Editing a nanobody against a helix-turn-helix regulator

The target is a helix-turn-helix transcriptional regulator from Negativicutes.

Target sequence: MLNITRNACINEGNSPGSTIADRCHWARLRAGMDIVDVARAAGLSSATVSKVENGRQVPIVVTIRALASVLKQPIWFLGCYETLPVDTLGQCIRKARLYHGLTKKEFADRLGVNEKSVRLWEADLCTLASDSQMKLAPYLVSLKRLEFWHYDTLGDII

Starting nanobody, numbered sequentially along the chain: QVQLQESGGGLVQAGGSLRLSCAASGRTFSTYLMGWFRQAPGKEREFVATVDSSGSSTVYADFVKGRFTLSRDNAKNMVYLQMNSLKPEDTAVYYCGAWERIDTVTGEYKLDYWGQGTQVTVSS

Structure prediction before any mutation:
């Protein structure tokens, strides 16, 4: 009830926080690892890990995915992806992609489309053909399950 | 692996209702994302609706506009599409399909499993 660390650590004011930096720092301390340990396990430089934790570098999704694996935290939590907007279909697509820890290229490859298609969808610069709706459906239904989506259909755009 | 069989299609007047069923056989039905698709003559197969593995979340194609309701019963290995306020434009062969989640960390889905289809014909 008081916080997610109700078994009380030495630093009781050290909740996960609301930024990537804070959450990564919290997760590392919770895992009992120092920066060098995390960097080695994640295939990152110690400088990169330090800059992420002090807010001097905003990590790309590949970095978040690597940290999430090492620190045993959800990708969405370390990336603060729950805070991403879902006011347009393109925003929903982007949020779903990032929740799965994927770059635009990786997502395009999995869907069997070119990366330009993903870019245009996420920018709200084209509508979804039925074939694209079919490919995106499992990612979007997974996002809606997390209660971040306002739309009942793929065609509802405010 | 899963095998899918649709039923419940038929002829109905515009404004009427039909309930399509999809019986699944095979292991681990509760792990699949399930969906309905349709194909009208001379057209490409199109997405109708999908439901997550637990049955708690659904997404519909825009043309549905609240007329269809997708549900699943994991105890009976069944998926249902309740179709109300049917229009002649809904005339098609309806297919049940299943996505298998290949990678639980980053999420990869394969839509590898299809039923044989059931004909829905809506007369004016």
């Amino acid at each position: 009830m008081l916080n997610i660390t109700r078994n009380a650590c030495i630093n009781e004011g050290n909740s996960p926080g609301s930024t990537i930096a804070d959450r990564c720092h919290w997760a590392r301390l919770r895992a009992g690892m120092d920066i060098v340990d995390v960097a080695r396990a994640a295939g990152l430089s110690s400088a990169t890990v330090s800059k992420v934790e002090n807010g001097r570098q905003v990590p790309i999704v590949v970095t978040i995915r690597a940290l999430a694996s090492v620190l045993k935290q959800p990708i969405w939590f370390l990336g603060c992806y729950e805070t991403l907007p879902v006011d347009t279909l393109g925003q929903c697509i982007r949020k779903a992609r990032l929740y799965h820890g994927l770059t635009k290229k990786e997502f395009a490859d999995r869907l069997g489309v070119n990366e330009k298609s993903v870019r245009l969808w996420e920018a709200d610069l084209c509508t979804l053909a039925s074939d694209s709706q079919m490919k995106l459906a499992p990612y979007l239904v997974s996002l809606k399950r997390l209660e971040f989506w306002h739309y009942d259909t793929l065609g509802d755009i405010i | 692996q899963v095998q899918l069989q649709e039923s419940g299609g038929g002829l109905v007047q515009a404004g009427g209702s039909l309930r399509l069923s999809c019986a699944a056989s095979g292991r681990t039905f509760s792990t699949y994302l399930m969906g309905w698709f349709r194909q009208a003559p001379g057209k490409e197969r199109e997405f109708v609706a999908t439901v997550d593995s637990s049955g708690s979340s659904t997404v519909y194609a825009d043309f549905v506009k609240g007329r269809f309701t997708l549900s699943r019963d994991n105890a009976k290995n069944m998926v249902y599409l309740q179709m109300n306020s049917l229009k002649p434009e809904d005339t098609a062969v309806y297919y049940c399909g299943a996505w298998e989640r290949i990678d639980t960390v980053t999420g990869e889905y394969k839509l590898d499993y299809w039923g044989q289809g059931t004909q829905v014909t809506v007369s004016s």

Every structure and binding outcome here is a computational prediction, not an assay result.

Mutant 1. Q: In the binder's CDR2, Thr50 rests on target Ala137 and Val141, and Val51 grazes Val141. CDR3 Tyr109 lies against target Pro138 and Tyr139 and hydrogen-bonds to Ser142. Hypothetically, would p.Thr50Arg + p.Val51Ser + p.Tyr109Gly make binding worse or better? A: Much worse, in the prediction, with no reliable pose. A charge facing nonpolar residues and the loss of a well-connected ring are both plausible causes.

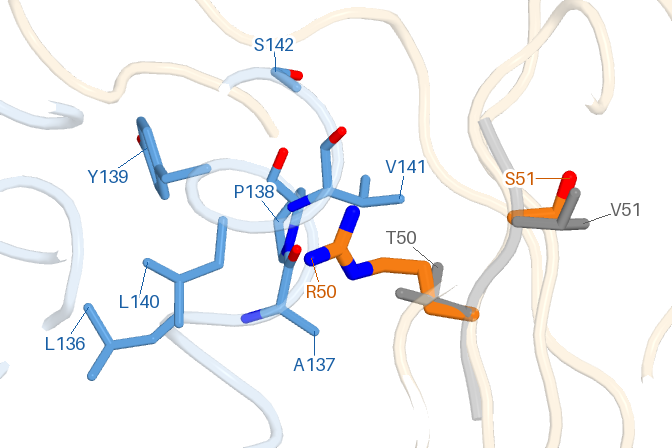
p.Thr50Arg + p.Val51Ser overlaid on the earlier pose near target Ala137 and Val141, with old side chains gray, new ones orange and target residues blue. In every panel, a dashed line is a polar contact in that particular model; some don't hold up in repeat predictions, and the text doesn't count them.

Mutant 2. Q: CDR1 Leu33 touches target Pro138 and Val141. In the model, does p.Leu33Trp tighten or loosen the complex? A: It loosens it greatly, leaving placement uncertain. Tryptophan probably needs more room than this nonpolar spot offers.

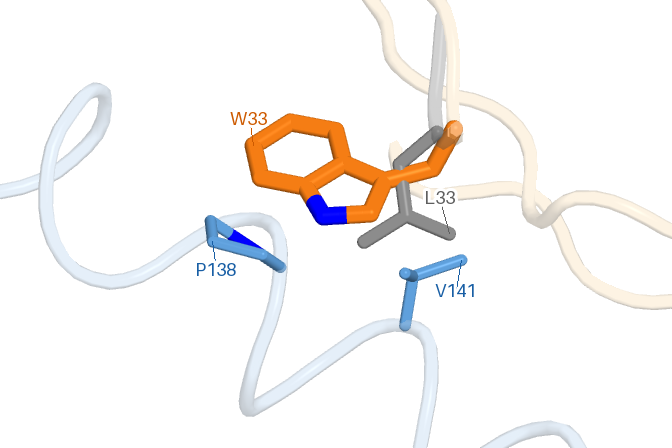
p.Leu33Trp overlaid on the earlier pose, beside target Pro138 and Val141.

Mutant 3. Q: In CDR3, Trp99 covers target Ala137 and Pro138, Thr104 has no lasting partner, and Glu108 leans on target Arg110. Would p.Trp99Tyr + p.Thr104Pro + p.Glu108Pro be a step backward? A: No, a predicted step forward, and all three edits carry over. Tyr99 contacts target Met134 and Pro138 and hydrogen-bonds to Met134's backbone, while Pro108 still meets Arg110. The new bond or a proline-stiffened loop may outweigh the hydrogen bonds lost at binder Ser57 and Gly107.

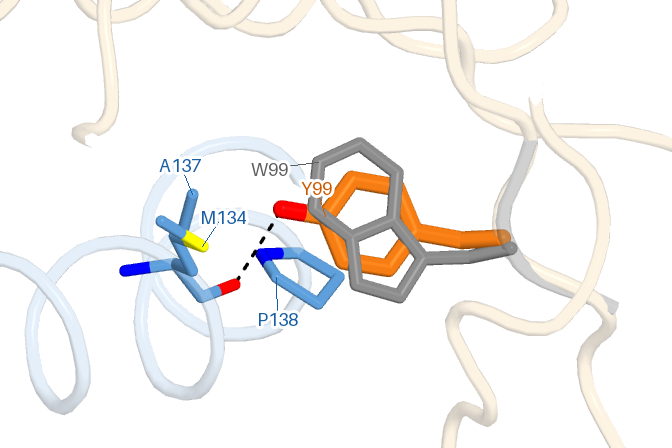
p.Trp99Tyr with target Met134, Ala137 and Pro138.

Mutant 4. Q: Binder Thr50 touches target Ala137, CDR2 Val59 meets target Val141 and Leu154, and CDR3 Leu111 skims target Met134. How does p.Thr50Leu + p.Val59Ile + p.Leu111Gly affect affinity? A: Predicted affinity falls steeply against the best design so far, and no dependable pose emerges. Larger side chains may crowd the target helix, or glycine may unsettle CDR3.

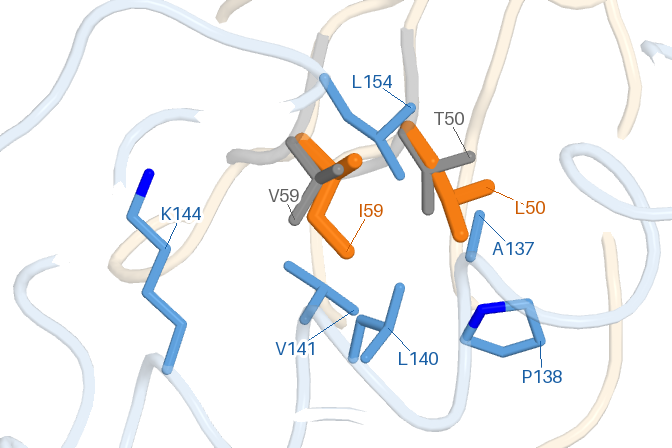
p.Thr50Leu + p.Val59Ile overlaid on the earlier pose, near target Ala137, Val141 and Leu154.

Mutant 5. Q: CDR2 Asp52 touches target Val141 and forms a salt bridge with Arg145, which binder Ser54 brushes. Val59 meets target Val141 and Leu154. Is p.Asp52Gln + p.Ser54Thr + p.Val59Ala affinity-enhancing, affinity-reducing or neutral? A: Strongly affinity-reducing, as computed, with the pose unresolved. Glutamine is longer than aspartate and uncharged, and alanine offers less nonpolar surface; either could matter.

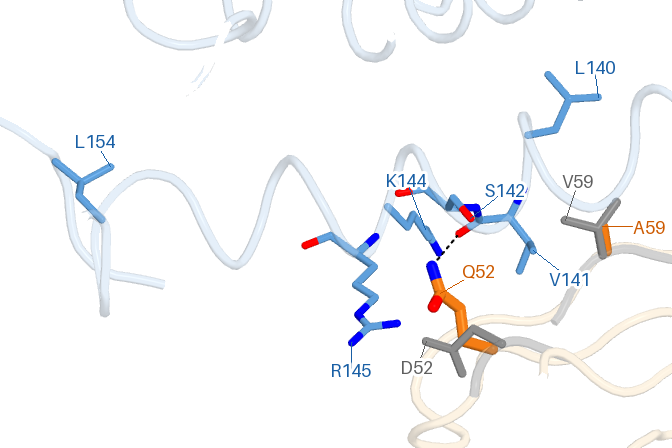
p.Asp52Gln + p.Val59Ala near target Val141, Arg145 and Leu154.

Mutant 6. Q: Binder Asp52 pairs with target Arg145. In CDR3, Thr106 contacts target Leu102 and hydrogen-bonds to Arg110, while Gly107's backbone bonds to target Tyr139. With p.Asp52Asn + p.Thr106Trp + p.Gly107Ile, is binding increased, decreased or unchanged? A: Greatly decreased in the model, which finds no convincing arrangement. Two bulky replacements may distort a close-fitting loop, though the lost charge could also contribute.

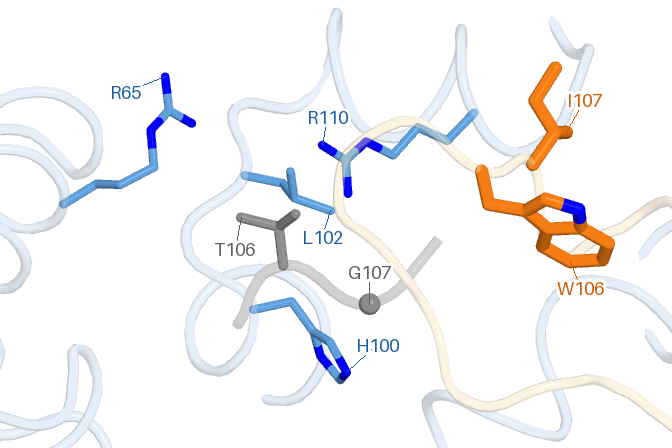
p.Thr106Trp + p.Gly107Ile overlaid on the earlier pose, near target His100, Leu102 and Arg110.

Mutant 7. Q: Binder Gly107 hydrogen-bonds to target Tyr139 through its backbone. Would p.Gly107Leu alone make binding worse or better? A: Far worse, by prediction. Leucine keeps that bond and reaches target His100, but binder Tyr109 loses its bond to target Ser142, and Val59 leaves target Leu154. The loop may need glycine's small size or backbone freedom.

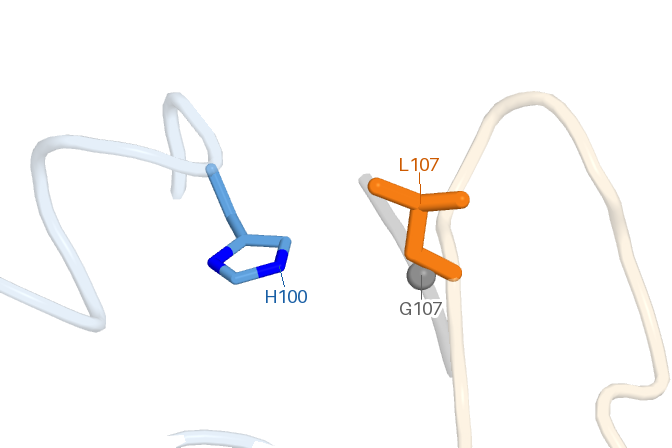
p.Gly107Leu beside target His100.

Mutant 8. Q: Binder Asp52 engages target Val141 and Arg145, CDR3 Arg101 grazes target His100, and Thr106 holds target Leu102 and Arg110. Does p.Asp52Tyr + p.Arg101Tyr + p.Thr106Ile tighten or loosen the modelled complex? A: It loosens it severely, and no trustworthy pose remains. Removing both Asp52's charge and Thr106's hydroxyl may cost too much polar pairing.

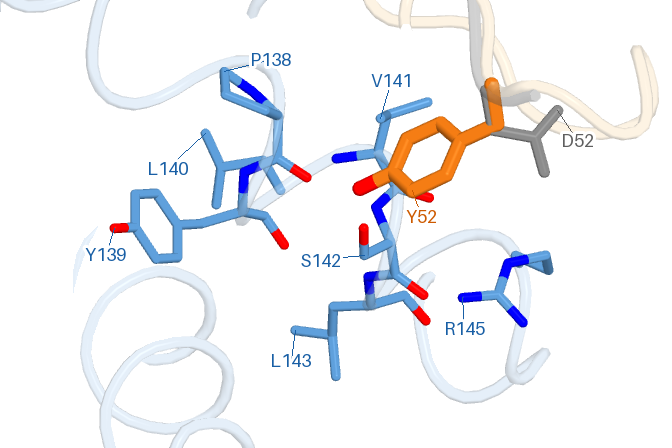
p.Asp52Tyr overlaid on the earlier pose, near target Val141, Ser142 and Arg145.

Mutant 9. Q: Binder Leu33 rests on target Pro138, Val51 skims target Val141, and CDR2 Ser57 lies against target Arg145, hydrogen-bonding to its backbone. Would p.Leu33Arg + p.Val51Thr + p.Ser57Thr be a step backward? A: Yes, predicted binding worsens sharply, without a settled pose. Arginine looks too long and polar for Leu33's place, although the threonines may share the blame.

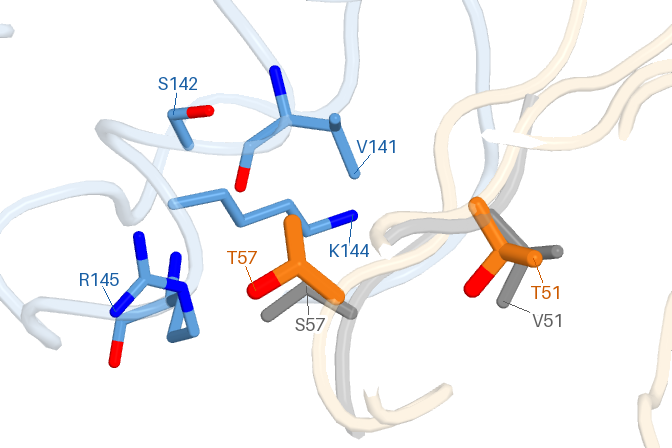
p.Val51Thr + p.Ser57Thr overlaid on the earlier pose, near target Val141 and Arg145.

Mutant 10. Q: Binder Ser57 and Tyr99 hydrogen-bond to the target backbone at Arg145 and Met134 respectively, and Tyr109 bonds to target Ser142. Both rings touch target Pro138. What does p.Ser57Asp + p.Tyr99Glu + p.Tyr109Trp do to affinity? A: Computed affinity drops heavily, and docking becomes uncertain. Glutamate probably suits the nonpolar surroundings poorly, and tryptophan lacks Tyr109's hydroxyl.

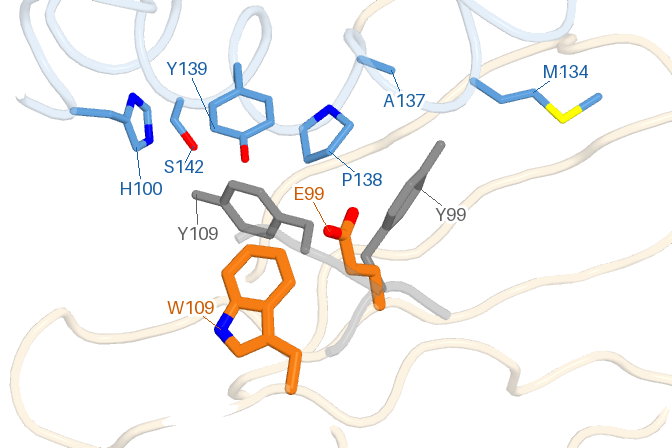
p.Tyr99Glu + p.Tyr109Trp overlaid on the earlier pose, near target Met134, Pro138 and Ser142.

Mutant 11. Q: The same binder residues still bond to target Arg145, Met134 and Ser142. Does p.Ser57Leu + p.Tyr99Ile + p.Tyr109Trp enhance affinity, reduce it or leave it alone? A: It greatly reduces predicted affinity and yields no credible pose. All three hydroxyls disappear, and hydrophobic bulk apparently cannot stand in for the original shapes and bonds.

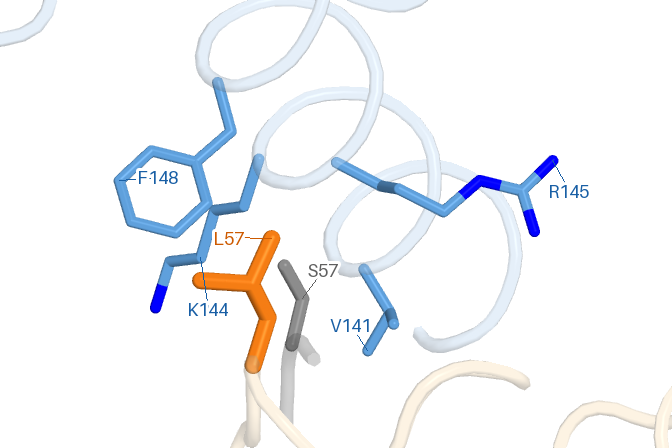
p.Ser57Leu near target Val141, Lys144, Arg145 and Phe148.

Mutant 12. Q: Binder Leu33, Tyr99 and Tyr109 all contact target Pro138. With p.Leu33Phe + p.Tyr99Leu + p.Tyr109Arg, is binding increased, decreased or unchanged? A: Decreased by a wide margin in the model, with no firm placement. Reshaping three contacts at once probably spoils the fit around this proline.

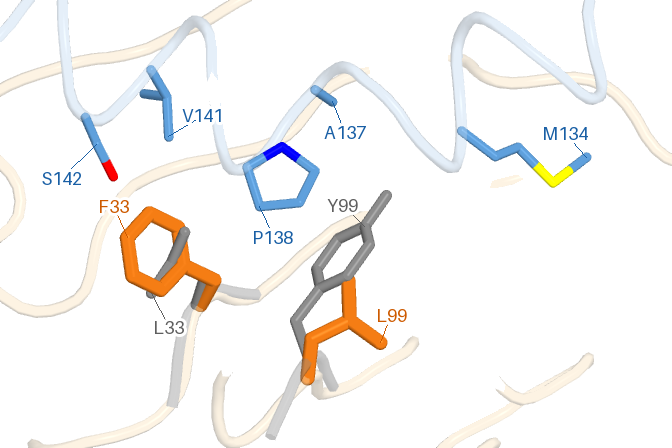
p.Leu33Phe + p.Tyr99Leu overlaid on the earlier pose, near target Met134, Pro138 and Val141.

Mutant 13. Q: CDR2 Ser53 makes no persistent target contact. Hypothetically, would p.Ser53Trp make binding worse or better? A: Better, in the prediction, so it is kept. Trp53 settles against target Ser142 and Arg145, and binder Gly107 and Tyr109 gain hydrogen bonds to target Arg110 and His100. Binder Ser57 shifts its bond to target Val141's backbone, and Asp52 loses its salt bridge. The broad ring against arginine seems to repay that loss.

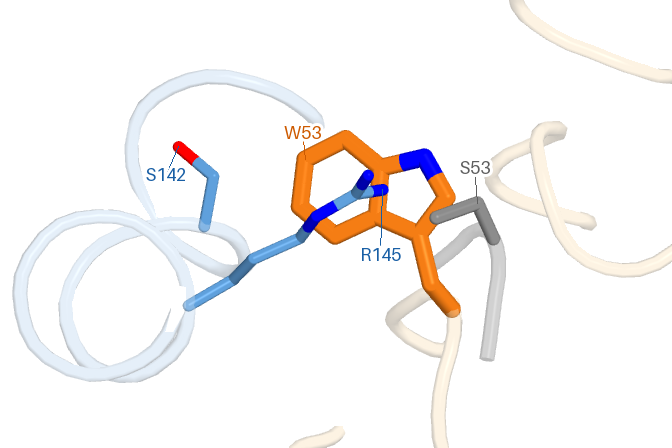
p.Ser53Trp with target Ser142 and Arg145.

Mutant 14. Q: Binder Thr50 now touches target Val141. In the model, does p.Thr50Tyr tighten or loosen the complex? A: It loosens it drastically, leaving no reliable pose. This single edit suggests that space is tight, consistent with the mutants carrying arginine or leucine here.

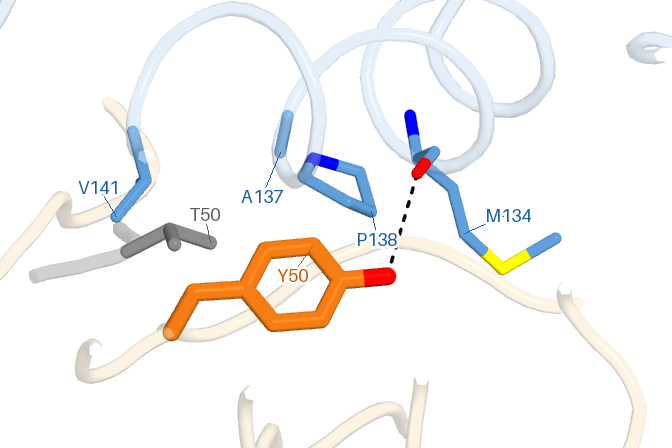
p.Thr50Tyr near target Ala137, Pro138 and Val141.

Mutant 15. Q: Binder Trp53 covers target Ser142 and Arg145, and Thr106 holds target Leu102 and Arg110. Tyr109 hydrogen-bonds to target His100 and Ser142. Would p.Trp53Tyr + p.Thr106Asp + p.Tyr109Leu be a step backward? A: Yes, a large one for predicted binding, and the pose moves. Tyr53 retains only Arg145, Asp106 only its backbone bond to Arg110, and Leu109 only packing with target Pro138 and Tyr139. These losses probably add up.

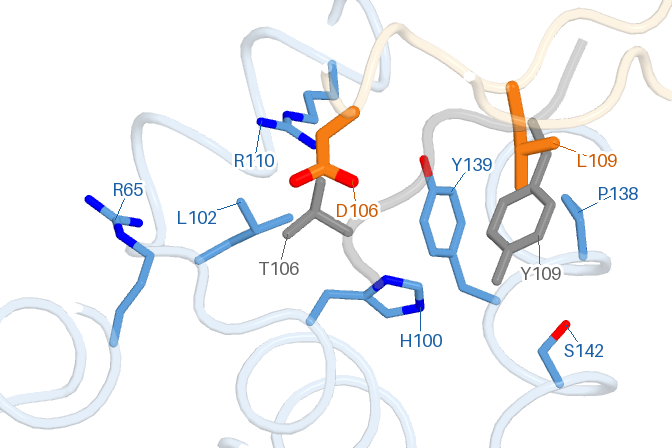
p.Thr106Asp + p.Tyr109Leu near target His100, Arg110, Tyr139 and Ser142.

Mutant 16. Q: CDR2 Ser56 brushes target Lys144. In CDR3, Arg101 sits near target Arg145, and Val105 contacts target Ile75. How does p.Ser56Asp + p.Arg101Leu + p.Val105Ile affect affinity? A: Predicted affinity increases, making this the best design so far. Contacts are light: Asp56 with Lys144, Leu101 with Arg145, and Ile105 with target Ile75, His100 and Leu146. Relief of repulsion between the arginines is a plausible reason, but no edit is tested alone.

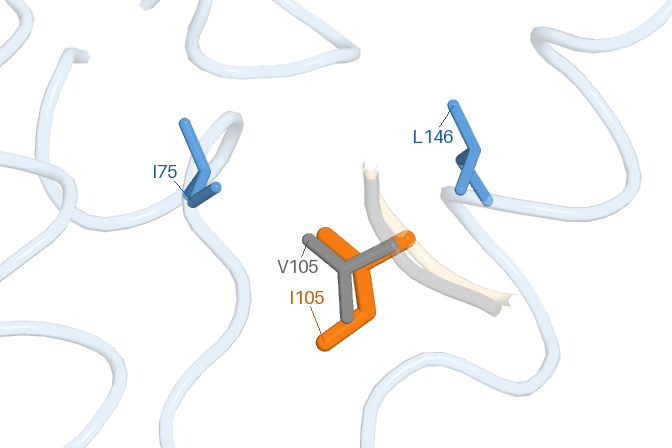
p.Val105Ile with target Ile75 and Leu146.

Mutant 17. Q: Binder Asp56 and Pro104 graze target Lys144 and Leu146 respectively, while Thr106 touches target Leu102 and bonds twice to Arg110. Is p.Asp56Glu + p.Pro104Leu + p.Thr106Ile affinity-enhancing, affinity-reducing or neutral? A: Strongly affinity-reducing, as computed. Glu56 has no stable partner, Leu104 skims target Ile157, and Ile106 touches Leu102 and Arg110 without either hydrogen bond. Those missing bonds are a likely cost, perhaps alongside a floppier loop.

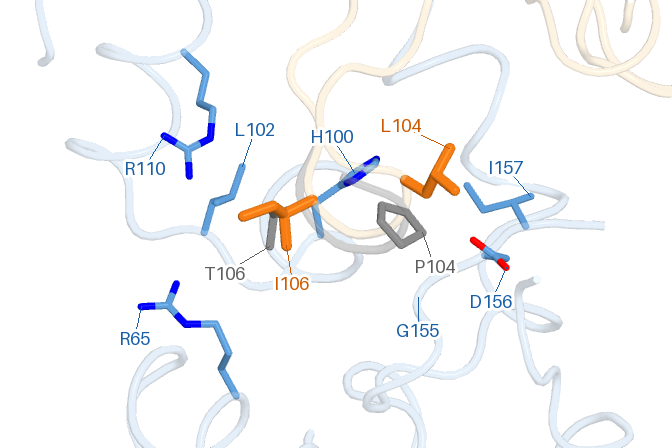
p.Pro104Leu + p.Thr106Ile near target Leu102, Arg110 and Ile157.

Mutant 18. Q: Binder Pro108 leans on target Arg110. With p.Pro108Ser, is binding increased, decreased or unchanged? A: Decreased, in the model. Serine still meets Arg110, and binder Gly107 gains a bond to target Tyr139, but Thr106 leaves target Leu102 and Tyr109 loses its bond to target His100. Proline probably holds these neighbours in position.

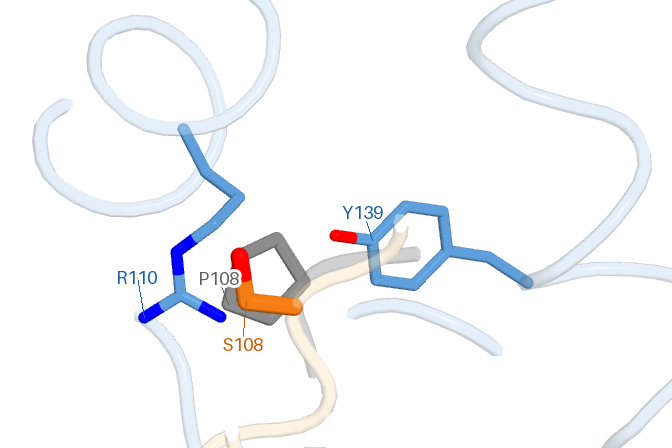
p.Pro108Ser with target Arg110 and Tyr139.

The best design overall is mutant 16, predicted to bind far better than the start, with a confidently modelled interface. It carries p.Ser53Trp + p.Ser56Asp + p.Trp99Tyr + p.Arg101Leu + p.Thr104Pro + p.Val105Ile + p.Glu108Pro.

Final sequence: QVQLQESGGGLVQAGGSLRLSCAASGRTFSTYLMGWFRQAPGKEREFVATVDWSGDSTVYADFVKGRFTLSRDNAKNMVYLQMNSLKPEDTAVYYCGAYELIDPITGPYKLDYWGQGTQVTVSS

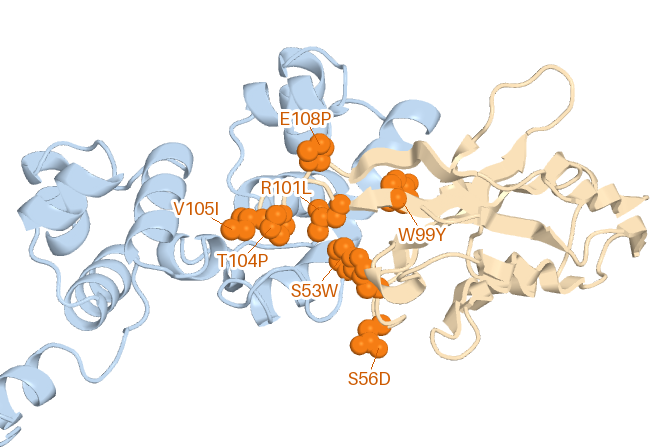
The whole final complex, with the target pale blue, the binder pale orange and side chains that differ from the start as orange spheres.

What does this target want? The predictions favor a close, largely nonpolar fit along its helical face at Met134, Ala137, Pro138 and Val141. The binder supplies leucine at 33, compact Thr50 and Val59, and Tyr99, supported by Leu111 and framework Phe37, Arg45 and Phe47. Near target Arg145, they favor tryptophan at 53 and possibly no positive charge at 101.

In CDR3, they favor Thr106's hydroxyl for target Arg110, glycine at 107, rigid proline at 108, and Tyr109 bonding to target His100 and Ser142. Single edits argue against added bulk at 33, 50 and 107, and against serine at 108. Replacing Asp52, Ser57, Tyr99, Thr106 or Tyr109 also looks risky, though that evidence comes only from combined edits.